# A nanobody against ribosomal protein uS19

The binder covers a patch of small ribosomal subunit protein uS19 where short helical stretches, strand edges and loops meet. This surface mixes acidic, basic and nonpolar side chains with exposed backbone.

The target sequence is: MGRSSKKGPYIDPKLKKKIDELNRTGERRVIRTWARDCTIFPEMVGHTIAVHDGRRHVPIYITEQMVGHKLGEFAPTRTYRGHGKDAERTTRRR

The starting nanobody is: QVQLVESGGGLVQAGASLRLSCAASGSSSGTTIVYMGWYRQAPGKQRELVAAIYSKLDYTNYADSVKGRFTISRDRAKNMVYLQMNSLKPEDTAVYYCNFRYLDGGEGFQSWGQGTQVTVSS

In silico complex, binder last:
Amino acid sequence: MGRSSKKGPYIDPKLKKKIDELNRTGERRVIRTWARDCTIFPEMVGHTIAVHDGRRHVPIYITEQMVGHKLGEFAPTRTYRGHGKDAERTTRRR
Amino acid sequence: QVQLVESGGGLVQAGASLRLSCAASGSSSGTTIVYMGWYRQAPGKQRELVAAIYSKLDYTNYADSVKGRFTISRDRAKNMVYLQMNSLKPEDTAVYYCNFRYLDGGEGFQSWGQGTQVTVSS
Repeated sequence: MGRSSKKGPYIDPKLKKKIDELNRTGERRVIRTWARDCTIFPEMVGHTIAVHDGRRHVPIYITEQMVGHKLGEFAPTRTYRGHGKDAERTTRRR
Repeated sequence: QVQLVESGGGLVQAGASLRLSCAASGSSSGTTIVYMGWYRQAPGKQRELVAAIYSKLDYTNYADSVKGRFTISRDRAKNMVYLQMNSLKPEDTAVYYCNFRYLDGGEGFQSWGQGTQVTVSS
């Protein structure tokens, strides 16, 4: 199925609960998750979330520009070899 | 490391206003501030988020208990963040802390201020 990289918001309840608790206290710890379809919401900003990419949990530091995107977008399963240009610049633009 | 200093706290009567300020220093061109928040902690209670602003999104979030009364804002040029607190209630009595989250050298960090006391008498 073809769909945009941005889908209606799915919020993983377990992940949200952990984020809310850490934000309440201001504590930091790396949070491991498999919830690649979870939408990044503002309260996640400034946390490190380790997202499973099919092989391992990839630590991702959440920034503001990631809000509204899915966690899985930042733990890619695609290889670089599929690009035909200066892929680094083109990829970073999106 | 980013260092934060709060100011503007004090003792006021219910219904009064205060403006808290948080000044950031020690950032460099390699420092990207992504989150600026105000937290508060009353005696015997857990620290709680009051309001937050996101640097690039210009998005704000408020605790339900302060919506409509408090406003977070920032001065991008000066690395300042403010909390305008209107219609203060005794329940707002707490030490208020400024918290920045930032990226530096590819790693994420956070900094806390020392806190400023706000006391609201009935």

Residues are numbered sequentially along each chain, without an antibody numbering scheme. All structures here are predicted, and every outcome comes from comparing computed interfaces rather than from measurement.

At the start, the binder's framework meets the target from Asn23 to Gly26. CDR2 lies over target Pro42, Val45, Glu64 and Val67, while CDR3 reaches toward target Arg28 and Tyr61. Each round mutates the running best, initially this starting design, and is compared with it.

## The CDR2 and CDR3 loops

What does Leu57Ser do in CDR2? It is predicted to impair binding. The leucine packs against target Val67, whereas the serine variant cannot be placed on the target with confidence. A small polar side chain probably leaves this nonpolar spot poorly covered.

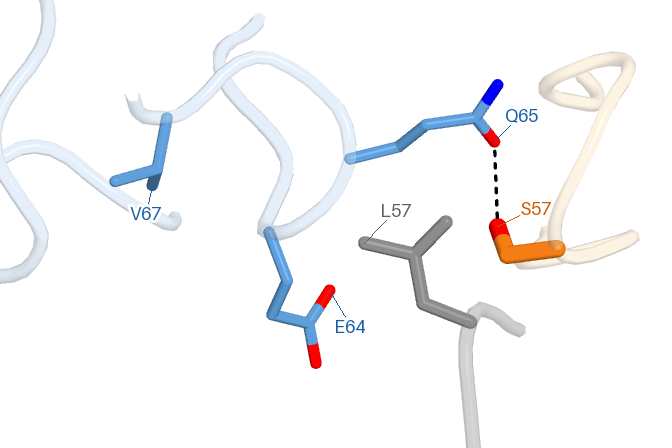
Leu57Ser near target Glu64, Gln65 and Val67, with the old side chain in gray, the new one in orange and target residues in blue. Here and below, any dashes link polar atoms that lie close in one sampled model; the discussion ignores those that don't recur across predictions.

How does Leu103Asn fare in CDR3? Computed binding goes up, and the variant becomes the running best. Asparagine rests against target Tyr61 as leucine did, and binder Arg101 gains packing against target His47. A tyrosine offers both a ring and a hydroxyl, so a compact amide may suit it, though no new hydrogen bond appears here.

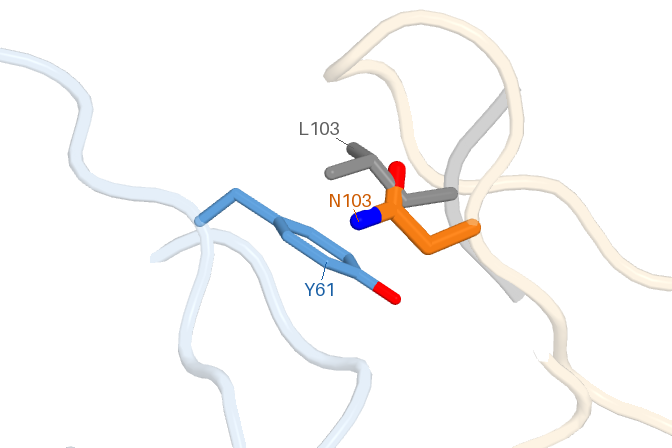
Leu103Asn beside target Tyr61.

What follows from Gly108Pro, further along CDR3? Predicted affinity falls sharply. The glycine's backbone hydrogen-bonds to target Arg28, and with proline the complex has no reliable arrangement. Proline restricts the backbone and lacks an amide hydrogen, so it may be incompatible with the way the loop meets the arginine in this design.

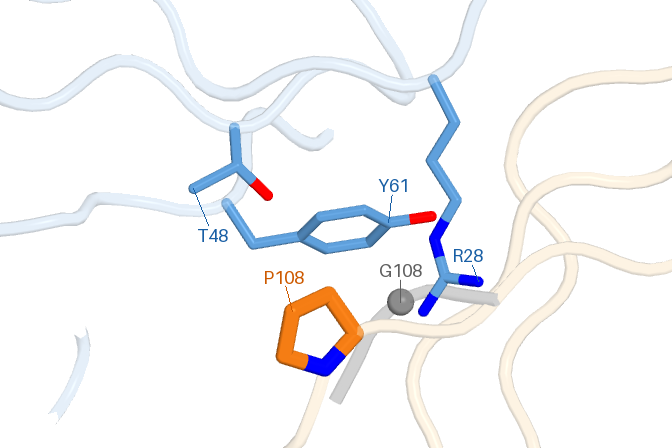
Gly108Pro with target Arg28, Thr48 and Tyr61.

And Gly108Trp at the same position? This is also a far poorer predicted binder, and its placement is uncertain. A bulky indole may not fit where the binder's backbone comes close enough to bond with target Arg28. Gly108 stays.

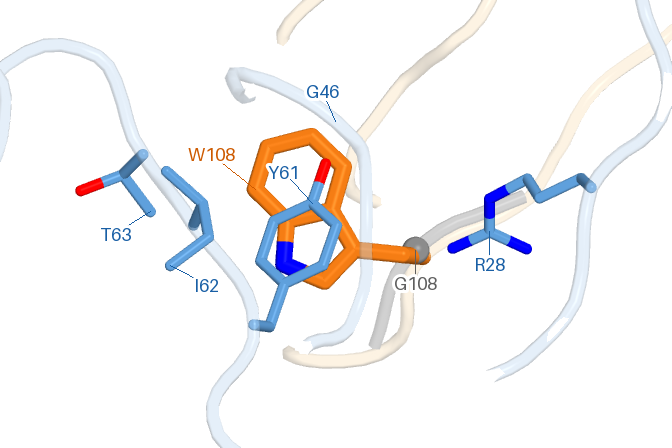
Gly108Trp laid onto the earlier design's pose, near target Arg28, Gly46 and Tyr61.

Back in CDR2, what comes of Leu57Ile? Computed binding drops steeply. In the running best, the leucine lies against target Pro42 and Glu64, but the isoleucine variant finds no dependable binding position. The two side chains are isomers, which suggests that shape matters: isoleucine branches right beside the backbone and may strain the loop.

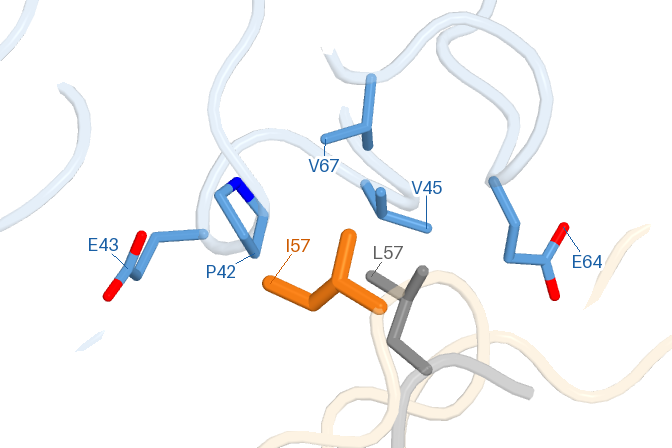
Leu57Ile laid onto the earlier design's pose, near target Pro42, Val45, Glu64 and Val67.

## Around target Asn23 and Glu43

What is the effect of Ser55His in CDR2? It is predicted to improve binding and is carried forward. Neither the serine nor the histidine holds a lasting contact with the target at this stage, but neighbouring binder Tyr54 gains a hydrogen bond to target Asn23. The benefit may be indirect, through the positioning of the loop.

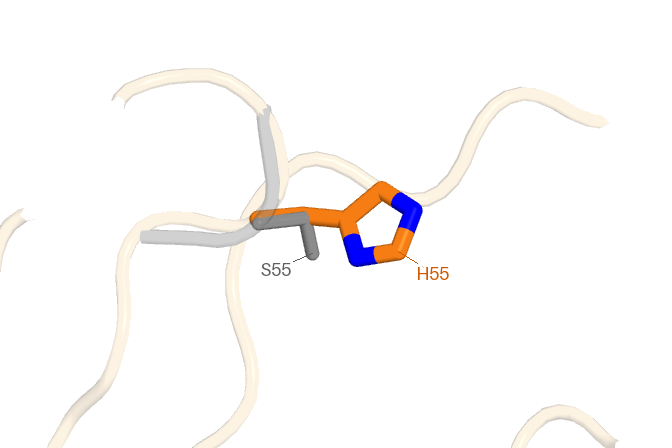
Ser55His, with no target residue close enough to be drawn.

How does the design respond to Tyr35Gln in CDR1? Predicted affinity falls a long way. The tyrosine only grazes target Asn23, and glutamine makes no consistent contact, but the surroundings change. Binder Tyr54 loses its bond to target Asn23, while binder Arg101 stops packing on target Gly46 and His47 and sits close to target Arg28, a like charge. Position 35 may therefore help to hold its neighbours in place.

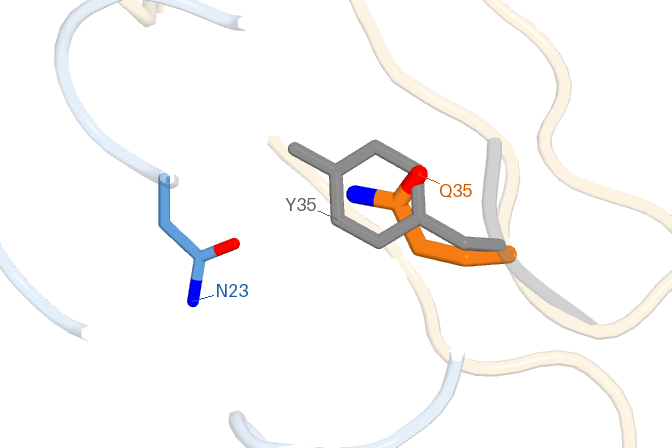
Tyr35Gln near target Asn23.

What happens when Tyr35Arg/Tyr59His/Arg101Leu changes a residue in each CDR? The result is a better predicted binder and the new running best. Arg35 hydrogen-bonds to target Asn23. His59 keeps the tyrosine's packing on target Pro42 and Glu43 and its hydrogen bond to Glu43. Leu101 gives up the arginine's bonds to target Asn23 and His47 and instead packs on target Arg28, plausibly a more comfortable pairing than two positive charges.

Elsewhere, binder Asn61 gains packing and a hydrogen bond with target Glu43, and the backbone of binder Lys56 bonds to target Glu64. Binder Val34 leaves target Glu64, and binder Tyr54 loses its bond to target Asn23. Because the mutations arrive together, this round cannot credit any one of them.

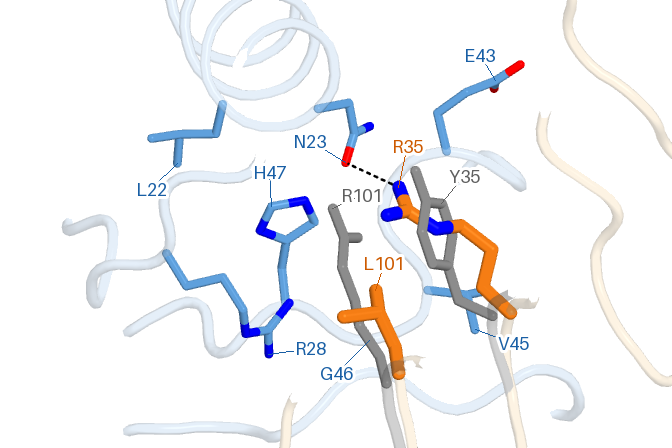
Arg101Leu and Tyr35Arg with target residues including Asn23, Arg28, Gly46 and His47.

Where does His59Ile lead? It is predicted to impair binding severely. Isoleucine still touches target Pro42 but has neither the packing nor the hydrogen bond with target Glu43, and binder Gln110 loses its bond to the backbone of target Gly26. Histidine and tyrosine each offer a flat ring with a hydrogen-bond donor, which appears to suit a proline next to a carboxylate.

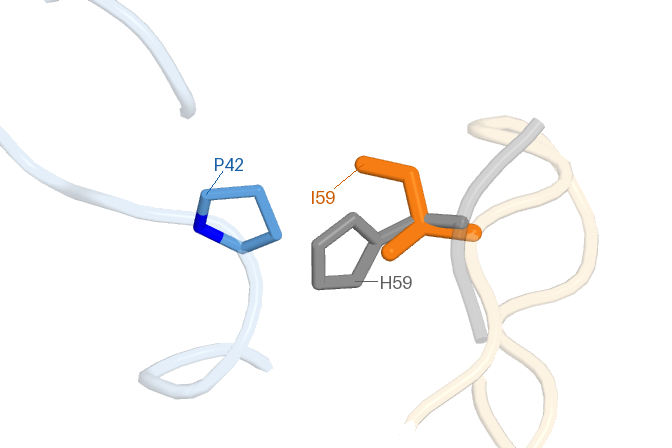
His59Ile near target Pro42, with the old binder laid onto the new pose.

## CDR2 and the residues around it

What does Tyr54His/Asn61Ser/Gly108Asn do across CDR2 and CDR3? Computed binding goes far down. His54 keeps the packing on target Pro42 and Val45 and bonds to the Pro42 backbone, but it lacks the tyrosine's contact with target Glu43. Binder Ser61 only brushes that glutamate, where asparagine had packed and hydrogen-bonded. Asn108 settles against target Gly46, whereas the glycine lay lightly by target Tyr61. A looser hold on Glu43 is a plausible cause, although the mutations cannot be separated.

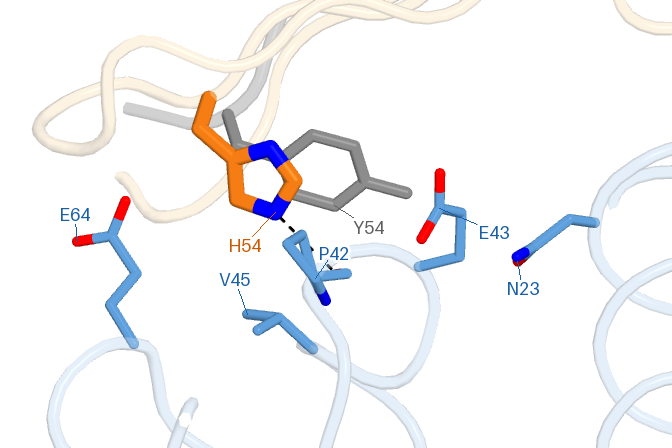
Tyr54His with target Asn23, Pro42, Glu43, Val45 and Glu64.

How does Lys56Arg/His59Tyr/Asn103Leu compare? It is a poorer predicted binder, although each new residue keeps its predecessor's contacts. Arg56 stays on target Glu64 and adds packing on target Gln65, Tyr59 holds target Pro42 and Glu43, and Leu103 rests on target Tyr61. The losses lie nearby, as binder Tyr54 and Asn61 both let go of target Glu43. That again suggests the glutamate matters, without showing which mutation is responsible.

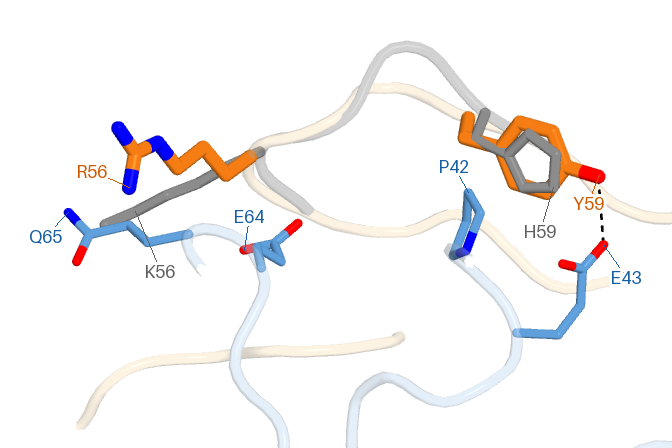
His59Tyr and Lys56Arg with target Pro42, Glu43, Glu64 and Gln65.

What if Arg35Tyr restores the original CDR1 residue? Predicted affinity falls heavily. The arginine hydrogen-bonds to target Asn23, and with tyrosine the binder's position becomes uncertain. This isolates one member of the earlier triple mutation: alongside His59 and Leu101, Arg35 matters, perhaps because its long side chain reaches a partner that tyrosine only grazed and glutamine missed.

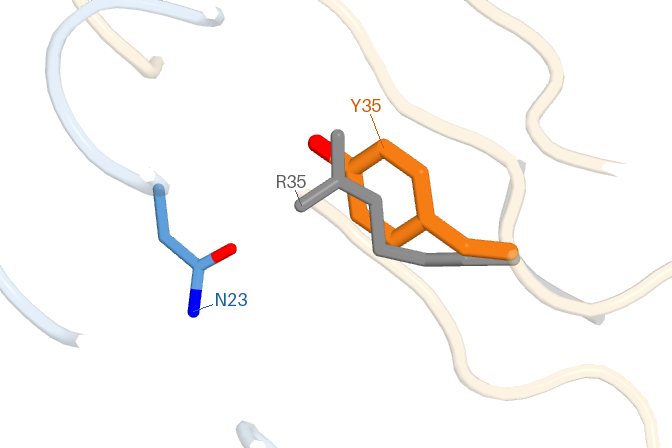
Arg35Tyr laid onto the earlier design's pose, near target Asn23.

What is the outcome of His55Ser/Lys56Arg/Asn103Leu? Computed binding is much weaker, and no trustworthy complex emerges. In the running best, the backbones of His55 and Lys56 both bond to target Glu64, while Asn103 packs on target Tyr61. Undoing two earlier gains at once could account for the loss, but the share of each mutation is unknown.

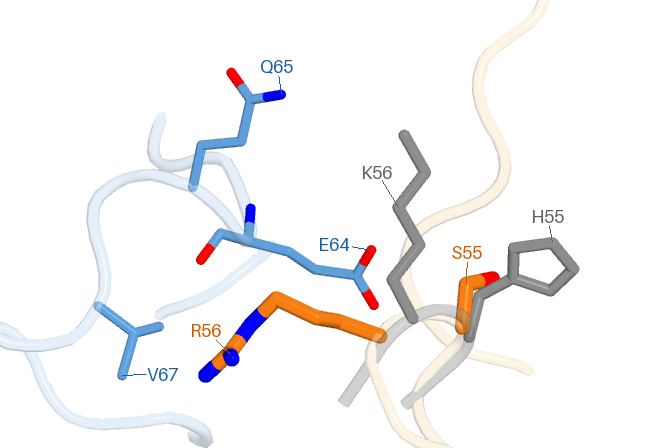
Lys56Arg and His55Ser laid onto the earlier design's pose, near target Glu64, Gln65 and Val67.

What does Leu57Trp bring to CDR2? Predicted binding is essentially unchanged, so Leu57 stays. Tryptophan keeps the leucine's contacts with target Pro42 and Glu64 and spreads onto target Val45 and Val67, while binder Asn103 gains a hydrogen bond to target Tyr61. In exchange, binder Tyr54 comes off target Val45, binder His59 comes off target Pro42, and binder Lys56 loses its backbone bond to target Glu64. The large ring seems to take over surface that its neighbours already cover.

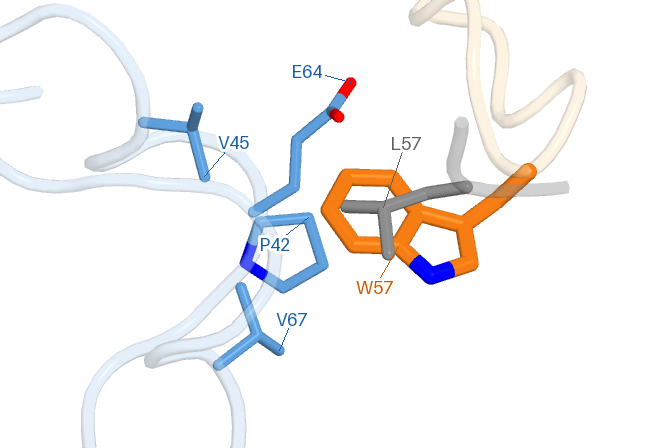
Leu57Trp with target Pro42, Val45, Glu64 and Val67.

## CDR3 against target Arg28 and Tyr61

What does Asn103Leu do on its own? It is predicted to impair binding greatly. Asparagine packs on target Tyr61, and the leucine variant cannot be positioned reliably. Leucine did reach that tyrosine in other designs, so it can fit, but every comparison so far favors the design with the smaller, polar amide.

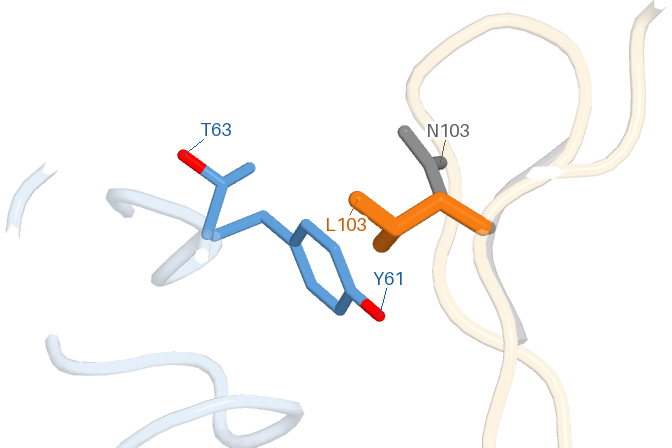
Asn103Leu laid onto the earlier design's pose, near target Tyr61 and Thr63.

How does Gly108Pro fare in the present design? Computed binding goes up, and this variant takes over as the running best. Proline packs against target Tyr61, which glycine hardly reached, and binder Asn103 now hydrogen-bonds to the same tyrosine. The bonds from binder Lys56 to target Glu64 and from binder Asn61 to target Glu43 are lost.

The same mutation fared very badly earlier, when the glycine's backbone was bonded to target Arg28. By this round that bond is already gone, so proline can probably stiffen the loop and lay its ring on the tyrosine at little cost. A mutation's effect depends on the design that receives it.

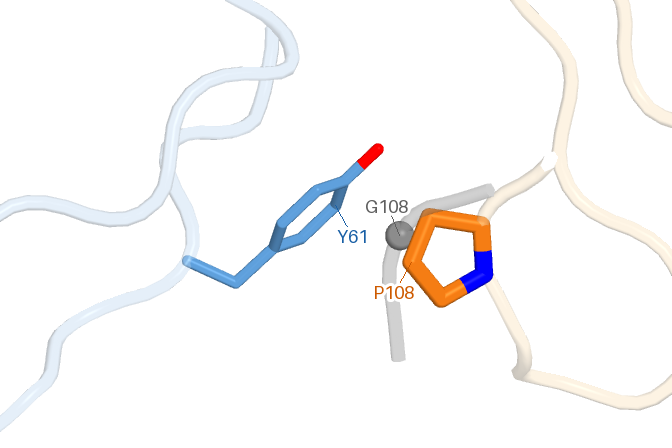
Gly108Pro beside target Tyr61.

What comes of Tyr54Leu/Leu101Ala/Pro108Asp, spanning CDR2 and CDR3? Predicted affinity falls. Asp108 stays on target Tyr61 and adds a salt bridge to target Arg28 and a hydrogen bond to target Thr48, while the backbones of binder Lys56 and Leu57 gain bonds to target Glu64.

However, Leu54 retains target Val45 but not Pro42 or Glu43, and Ala101 leaves target Arg28, only skimming target Gly46 and Tyr61. Binder Leu57 comes off target Pro42, binder His59 stops packing on target Glu43, and binder Asn103 loses its bond to target Tyr61. The new polar contacts apparently do not repay these losses, though no single mutation can be blamed.

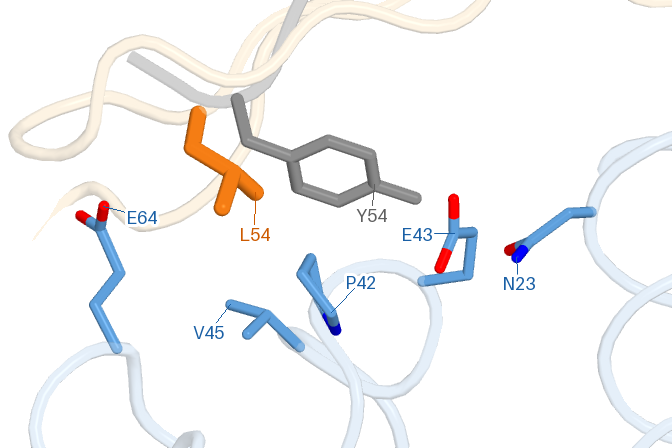
Tyr54Leu with target Asn23, Pro42, Glu43, Val45 and Glu64.

What is the effect of Glu107Ile in CDR3? Computed binding stays about level, and Glu107 is kept. Neither side chain engages the target consistently, which probably explains why swapping a charge for a hydrocarbon matters so little.

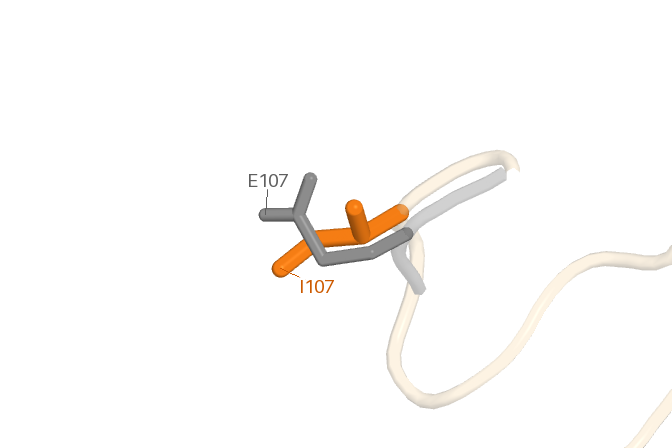
Glu107Ile, with no target residue near enough to be drawn.

And Leu101Glu in the same loop? It gives a poorer predicted binder. Leucine packs on target Arg28, whereas glutamate makes only glancing contact with target Arg28 and Gly46 and forms no salt bridge. Binder Asn103 also loses its bond to target Tyr61. An arginine has a hydrocarbon stem as well as a charged tip, and position 101 seems better placed for packing than for pairing charges.

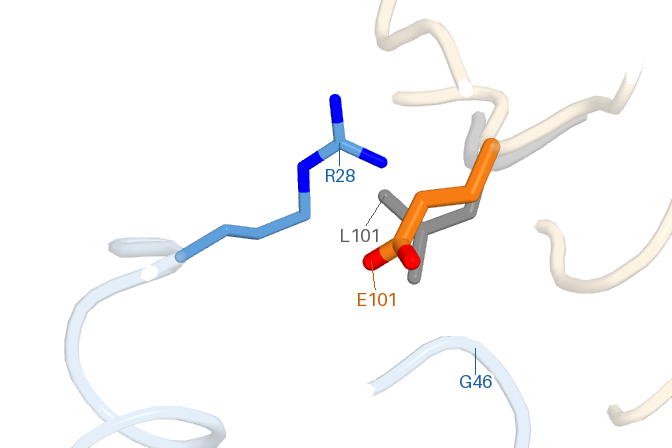
Leu101Glu near target Arg28 and Gly46.

## What the target asks of a binder

The best design overall carries Tyr35Arg/Ser55His/Tyr59His/Arg101Leu/Leu103Asn/Gly108Pro. It is a far better predicted binder than the start, and its interface is modelled with confidence.

Its sequence is: QVQLVESGGGLVQAGASLRLSCAASGSSSGTTIVRMGWYRQAPGKQRELVAAIYHKLDHTNYADSVKGRFTISRDRAKNMVYLQMNSLKPEDTAVYYCNFLYNDGGEPFQSWGQGTQVTVSS

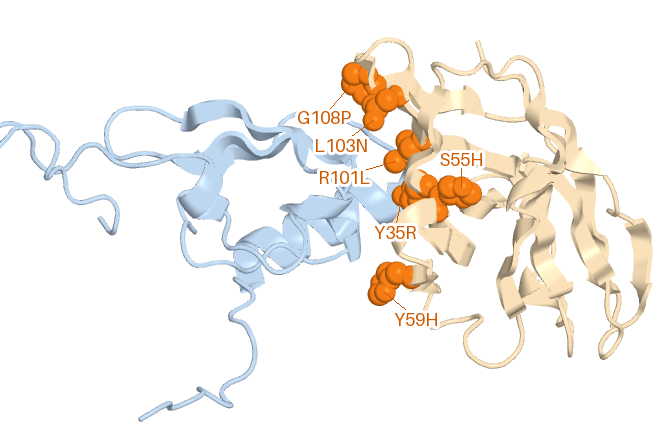
The whole final complex, with the target in pale blue, the binder in pale orange and the side chains that differ from the start as orange spheres.

Over target Pro42, Glu43 and Val45, the predictions favor broad packing combined with a hydrogen-bond donor. Binder Tyr54 spans this patch, His59 bonds to the glutamate and binder Asn61 lies against it. Leu57 covers target Pro42 and Glu64, beside Lys56. Tryptophan is tolerated at position 57, but serine and isoleucine are not.

In CDR3, the predictions favor a nonpolar Leu101 against target Arg28, and a small amide, Asn103, bonded to target Tyr61. Pro108 adds packing on that tyrosine, but is favored only in a design where this position no longer bonds to target Arg28 through its backbone. Arg35 and His55 are also favored, although neither holds a steady target contact in the final model.

Other contacts come from positions that are never varied. Binder Tyr39, Arg47, Leu49, Gln110 and Trp112 hold the target from Asn23 to Gly26, with hydrogen bonds to its backbone, and Val34 rests on target Val45.

The predictions argue against glutamine or a return to tyrosine at binder position 35, isoleucine at 59, glutamate at 101 and leucine at 103. They also argue against changes that strip packing from target Pro42 and Glu43, even when new polar contacts appear elsewhere.